Researcher: An exposed tryptophan marks this site on an SMI1/KNR4 family protein from unclassified Prevotellaceae, and the binder is a 77-residue miniprotein.

The target sequence is: MISLDRINKLKENGWWYDTPSEEYISALRELGIDPNSAIGQFYIHAEDGPTFTSKGVVLYHICWFLLFSTYELDMLRASDGLGLPKEFIPLDSFEGEVGFFYNKQTEEVFQFSLNRSTENTTQLAIIAKWDTFNLFLDWYL

The starting binder is: SAYERFLESLRELEENASEESLAEFFRRRSEFILYAFKNLPPEEYDYYRRRYFTSPFLARISQYGRRLRRRGRFRRR

Structure prediction before any mutation:
């Protein structure tokens, strides 16, 4: 669940809708995300177009991208291009070879950076880690 | 080519912003990013990355979606 303090910040940004999106609930289920989890509650209630922008950081609305664009290509890059396990899903478009990923199994959020200087070797560095999506939101908002 | 389709989608978005042209733009961008990441030499990929795969570029594009939402033209279908 998202705390009341975090909901208030989302309302201050003008992103919050009291009625959850049934369409985005269906998208979360397709992604294997519990709509009652913190991340689930964020995406079914919050929207600011296809993306969110806060503190110079642009995040996808992942449900919109799944339904209306090509989130599967972002997931394919995560698995095939970056070598991440299937439980990791991207939260952004990996701009500048740095991006945020949610682990569906542990509920952790990671910021990874890519180094492609060596031949065919992909190495990800952990730039930051949040133990929960709620902690990530505290940082992002 | 993936690059040419991406550029066409950007032009269309800039000329006629809509939820459809935004979706098409992001589709062609993702296709181009994936192609470039998988197939181009590092220095050629880096050329496109510095121009089109940056936070300032994406932030600029995001304004189209935000404007549509403020006008009531970007809501769930």

How do they meet?

Modeller: All structures and binding effects here are computed, not measured. The binder's second helix crosses target Trp64, Pro50 and Phe65 and runs on toward target Arg77. Its third helix reaches target Glu97, its fourth passes target Val58 and Asp48, and its tail lies by target Glu47.

Researcher: What happens with binder Ala59 to Ile and Phe74 to Leu?

Modeller: The pair is expected to make little difference, so the start remains the running best. Ile59 reaches target Gly56 and Val58, while Leu74 gives up the ring's contacts with target Glu47, Gly49, Pro50 and Trp64. A gain may be offsetting a loss.

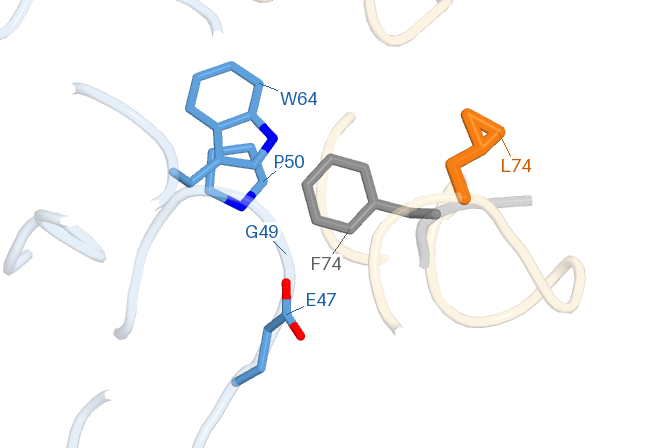
Phe74 to Leu, with the old side chain gray, the new one orange, and target Glu47, Gly49, Pro50 and Trp64 blue. Only one of the repeated predictions is pictured each time, with dashes for its possible hydrogen bonds; the text counts only contacts that most of the models share.

Researcher: And Phe53 to Lys with Ser62 to Asp?

Modeller: That is expected to hurt badly. Originally, the backbone of binder Phe53 hydrogen-bonds to target Gly96, and binder Ser62 to target Thr51. The variant cannot be placed reliably, so an unwelcome charge beside that threonine is only a possible cause.

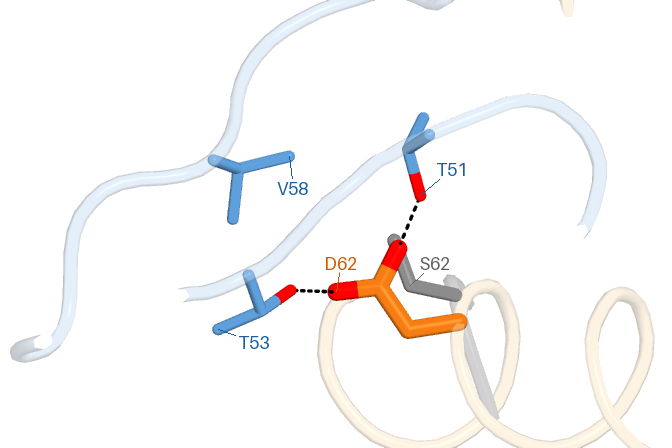
Ser62 to Asp, with target Thr51, Thr53 and Val58.

Researcher: What about Phe26 to Trp, Arg27 to Phe and Arg29 to Leu, in the second helix?

Modeller: They are expected to hurt greatly, leaving no dependable pose. Phe26 lay against target Pro50, Trp64 and Phe65, Arg27 against target Thr70, and Arg29 paired with target Glu95. Tryptophan may be too bulky and leucine cannot form a salt bridge, but neither effect is isolated.

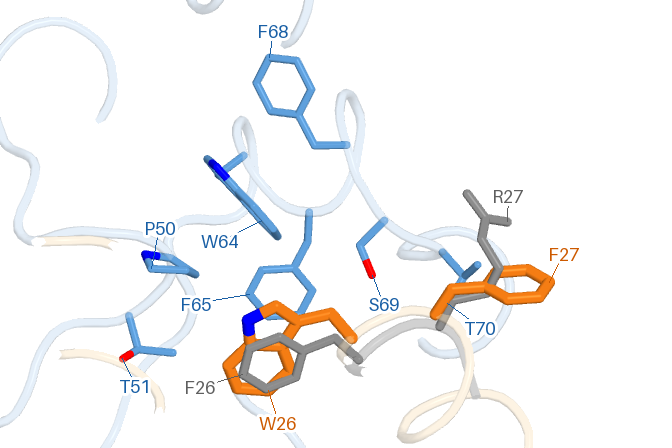
Phe26 to Trp and Arg27 to Phe, with target Pro50, Trp64, Phe65, Ser69 and Thr70.

Researcher: Phe26 to Gln, Leu58 to Asn and Ser62 to Ala?

Modeller: This variant is also expected to hurt severely, and its placement is uncertain. Polar amides replace the ring beside target Trp64 and the leucine against target Val58 and Glu95, while alanine lacks the hydroxyl for target Thr51. Lost hydrophobic contact plausibly contributes.

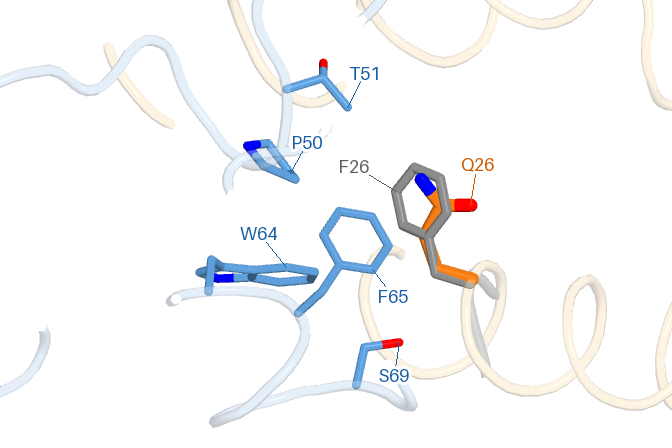
Phe26 to Gln, laid onto the earlier pose, with target Pro50, Trp64 and Phe65.

Researcher: How do Glu31 to Arg, Ile33 to Asp and Ser62 to Pro fare?

Modeller: They are expected to hurt heavily. The old residues touched target Leu73, Arg77 and Thr51 respectively, and no trustworthy arrangement emerges for the new ones. Proline may distort the fourth helix, though the charge changes could matter too.

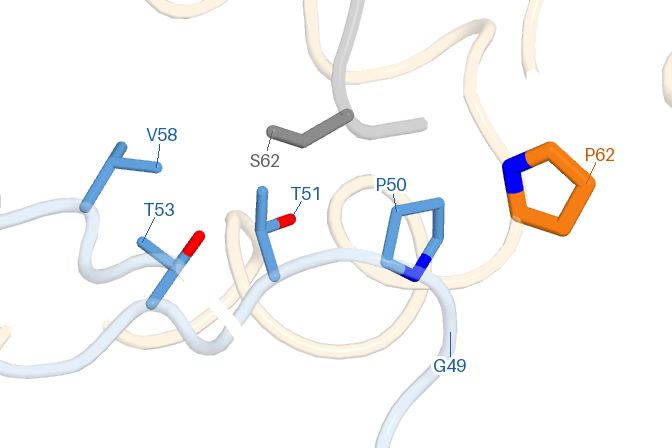
Ser62 to Pro, laid onto the earlier pose, with target Pro50, Thr51 and Val58.

Researcher: Tyr45 to Ile with Arg76 to Trp?

Modeller: Together they are expected to hurt a great deal. Ile45 loses the tyrosine's contact with target Glu97. In the tail, Trp76 rests on target Tyr17 but forfeits arginine's salt bridge to target Glu47, and binder Glu19 loses its hydrogen bond to target Trp64. A ring may be a poor substitute for charge there.

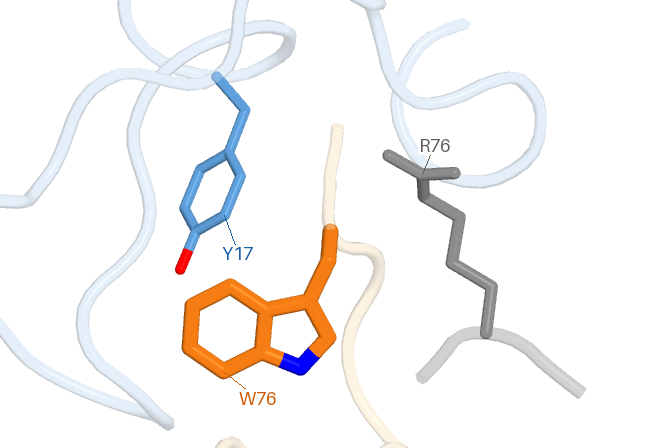
Arg76 to Trp, with target Tyr17 and the old binder laid onto the new pose.

Researcher: What of Ser62 to Thr and Gly65 to Ser, in the fourth helix?

Modeller: These are expected to hurt. Thr62 touches target Thr51 without serine's hydrogen bond, and Ser65 presses on target Pro50, which glycine only grazed. Binder Arg66 also loses its salt bridge to target Asp48, suggesting that the added bulk nudges the helix.

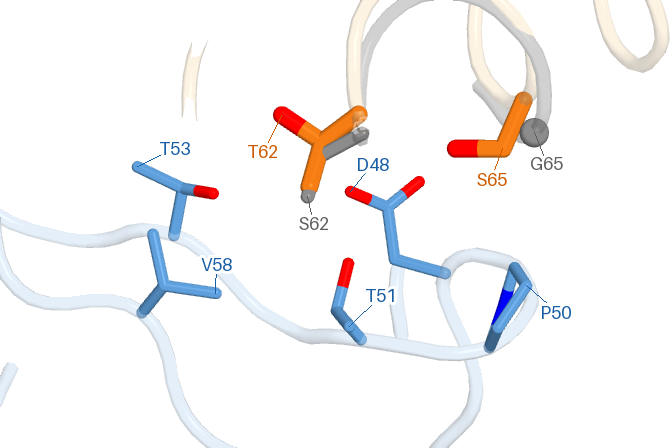
Ser62 to Thr and Gly65 to Ser, with target Asp48, Pro50 and Thr51.

Researcher: Glu19 to Ser, Glu31 to Asp and Leu34 to Val?

Modeller: Shortening all three is expected to hurt sharply. Glu19 hydrogen-bonded to target Trp64, Glu31 lay on target Leu73, and Leu34 on target Arg77. The replacements may not reach, and they favor helices less, but there is no reliable pose to confirm either explanation.

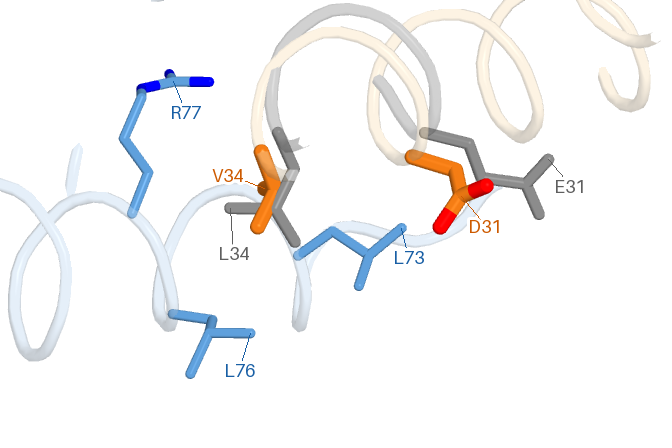
Leu34 to Val and Glu31 to Asp, with target Leu73, Leu76 and Arg77.

Researcher: And Arg27 to Lys with Pro42 to Arg?

Modeller: This pair is expected to help, and the variant becomes the running best. Lys27 keeps the backbone hydrogen bond to target Ser69 and the contact with target Thr70. Where proline had no lasting partner, Arg42 forms a salt bridge with target Glu97 and lies against target Arg116, despite their like charges. That new reach may explain the gain, though neither mutation appears alone.

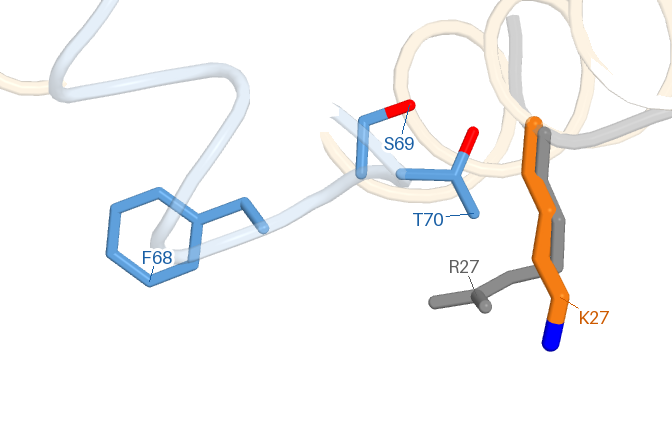
Arg27 to Lys, with target Phe68, Ser69 and Thr70.

Researcher: From there, Phe26 to Tyr, Ala59 to Leu and Arg69 to Lys?

Modeller: They are expected to help, and all three join the running best. Tyr26 preserves the ring against target Pro50, Trp64 and Phe65. Lys69 loses a hydrogen bond to target Tyr17 but keeps the salt bridge to target Asp48. Leu59 covers target Gly56 and Val58, a patch alanine scarcely reached, which could supply the improvement.

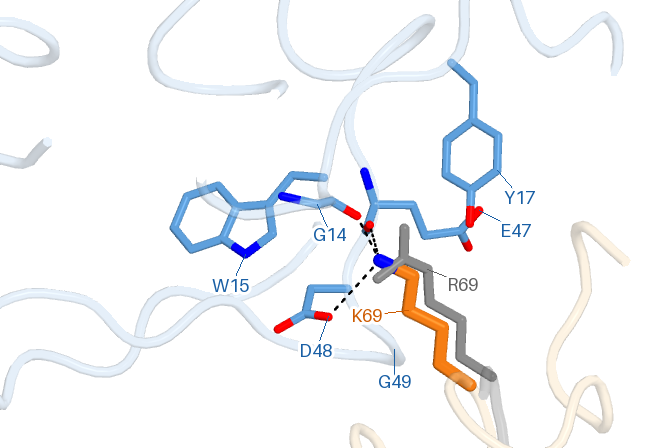
Arg69 to Lys, with target Gly14, Tyr17, Glu47 and Asp48.

Researcher: What about Tyr26 to Glu and Ser55 to Lys?

Modeller: That combination is expected to hurt badly. Glu26 leaves the patch around target Trp64, probably because a carboxylate suits it poorly. Ser55 only brushed target Glu95, whereas Lys55 pairs with target Glu72 and bonds to the backbone of target Leu66 and Ser69, suggesting that the binder has shifted.

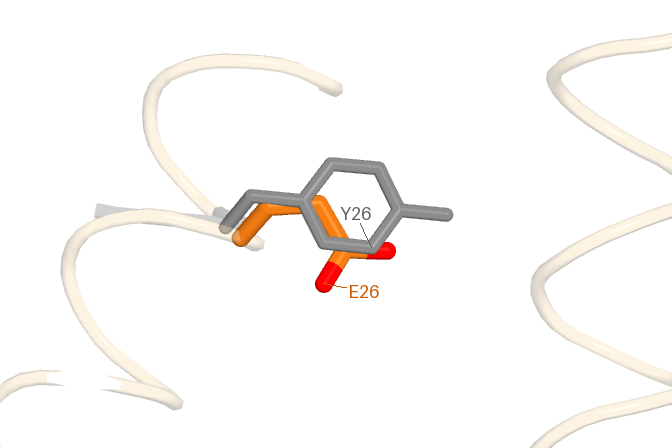
Tyr26 to Glu, with the old binder laid onto the new pose and no target residue drawn.

Researcher: Glu19 to Gln with Leu58 to Tyr?

Modeller: These mutations are expected to hurt. Tyr58 adds target Val58 and Ser93 to leucine's contact with target Glu95, but Gln19 loses the hydrogen bond to target Trp64, and the salt bridge from binder Arg66 to target Asp48 disappears. The extra packing apparently fails to compensate.

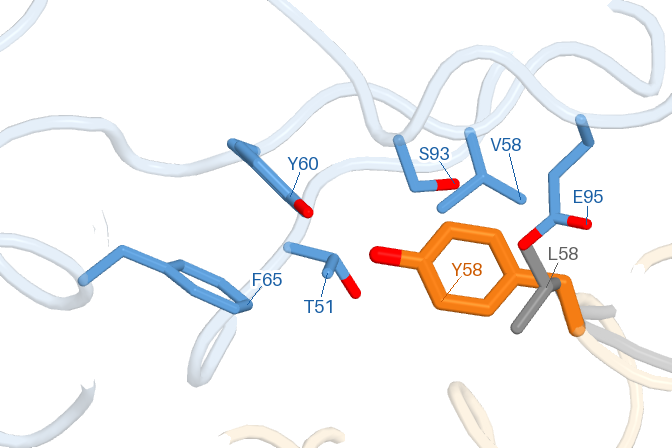
Leu58 to Tyr, with target Val58, Ser93 and Glu95.

Researcher: How about Glu19 to Val, Tyr26 to Met and Tyr45 to Lys?

Modeller: The set is expected to hurt greatly. Val19 cannot hydrogen-bond to target Trp64, and Met26 keeps target Trp64 and Phe65 but misses target Pro50. Lys45 turns a hydrogen bond with target Glu97 into a salt bridge, seemingly too little to offset those losses.

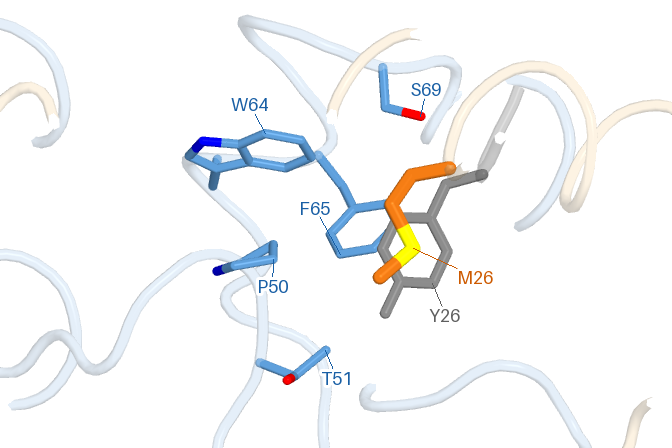
Tyr26 to Met, with target Pro50, Trp64 and Phe65.

Researcher: Arg49 to Asn and Arg76 to Leu?

Modeller: Removing both arginines is expected to hurt severely. Asn49 hardly reaches target Glu97, where arginine rested. Leu76 moves onto target Trp64 and Phe68, abandoning the salt bridge to target Glu47 and hydrogen bonds to the backbone of target Thr19 and Ile44. The tail may need that polar anchor.

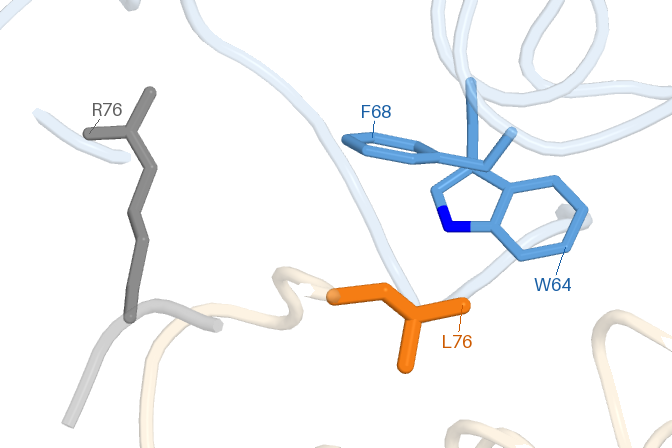
Arg76 to Leu, with target Trp64 and Phe68 and the old binder laid onto the new pose.

Researcher: And Ile33 to Val with Leu58 to Met?

Modeller: This variant is expected to help, making it the running best. Val33 still touches target Arg77 and Met58 still touches target Glu95, so their own contacts don't explain it. Elsewhere, binder Arg29 and Thr54 regain a salt bridge and a backbone hydrogen bond, respectively, with target Glu95, perhaps through a subtly better fit.

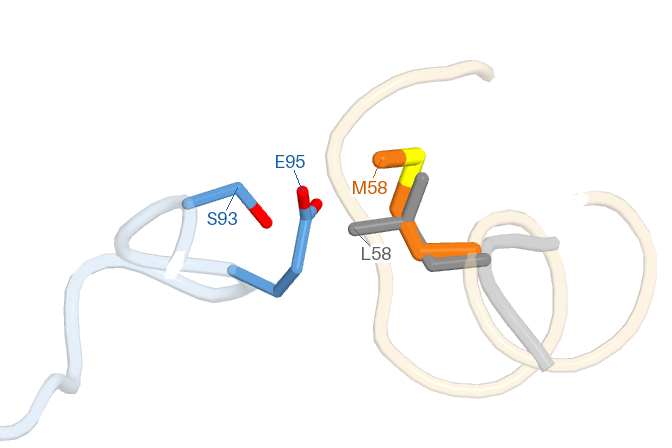
Leu58 to Met, with target Ser93 and Glu95.

Researcher: What of Tyr26 to Leu, Leu59 to Asn and Phe74 to His?

Modeller: They are expected to hurt heavily, with no credible pose. The rings of Tyr26 and Phe74 both met target Pro50 and Trp64, and Leu59 covered target Gly56 and Val58. Smaller or more polar replacements probably remove too much hydrophobic surface at once.

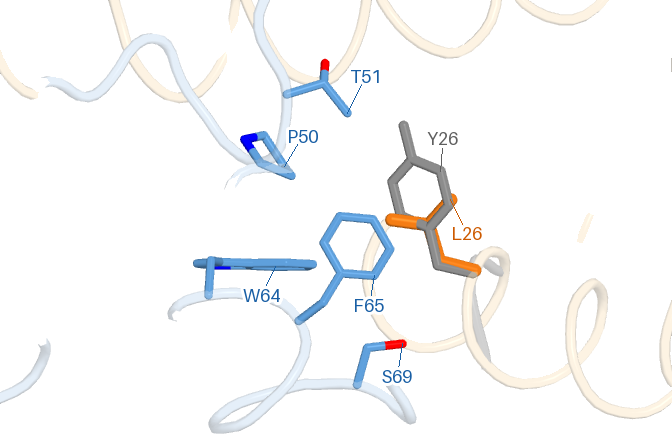
Tyr26 to Leu, laid onto the earlier pose, with target Pro50, Trp64 and Phe65.

Researcher: Which design is best overall?

Modeller: The one carrying Phe26 to Tyr, Arg27 to Lys, Ile33 to Val, Pro42 to Arg, Leu58 to Met, Ala59 to Leu and Arg69 to Lys. It is predicted to be far better than the start, with a confidently modelled interface.

Its sequence is: SAYERFLESLRELEENASEESLAEFYKRRSEFVLYAFKNLPREEYDYYRRRYFTSPFMLRISQYGRRLKRRGRFRRR

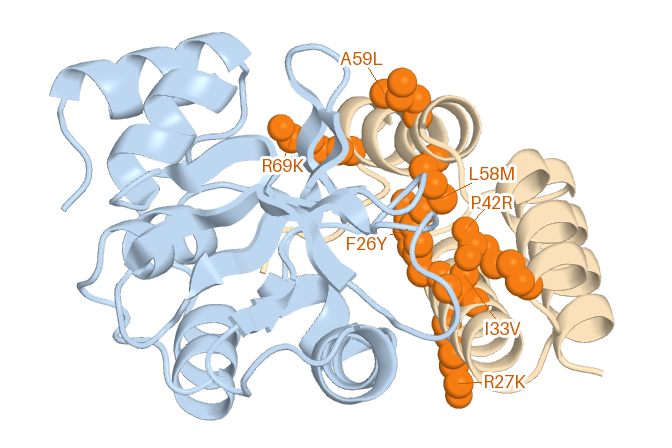
The whole final complex, with the target pale blue, the binder pale orange, and side chains that differ from the start as orange spheres.

Researcher: So what does this target want from a binder?

Modeller: The predictions favor Phe or Tyr at binder position 26, against target Pro50, Trp64 and Phe65, with binder Glu19 hydrogen-bonding to that tryptophan. Binder Phe74 shares this patch, though leucine is tolerated there alongside Ile59. They also favor aliphatic side chains at binder positions 33 and 34 along target Arg77, flexible methionine at 58, and leucine at 59 over target Val58.

Around that center, positive side chains suit the acidic surface: binder Arg76 at target Glu47, binder Lys69 or Arg69 at target Asp48, binder Arg29 at target Glu95, and binder Arg42 and Arg49 near target Glu97.

The predictions disfavor tryptophan or nonaromatic residues at binder position 26, hydrophobic replacements for binder Arg76, and changes to binder Glu19, Ser62 or Gly65. Because every variant combines mutations, each single-position preference remains an inference.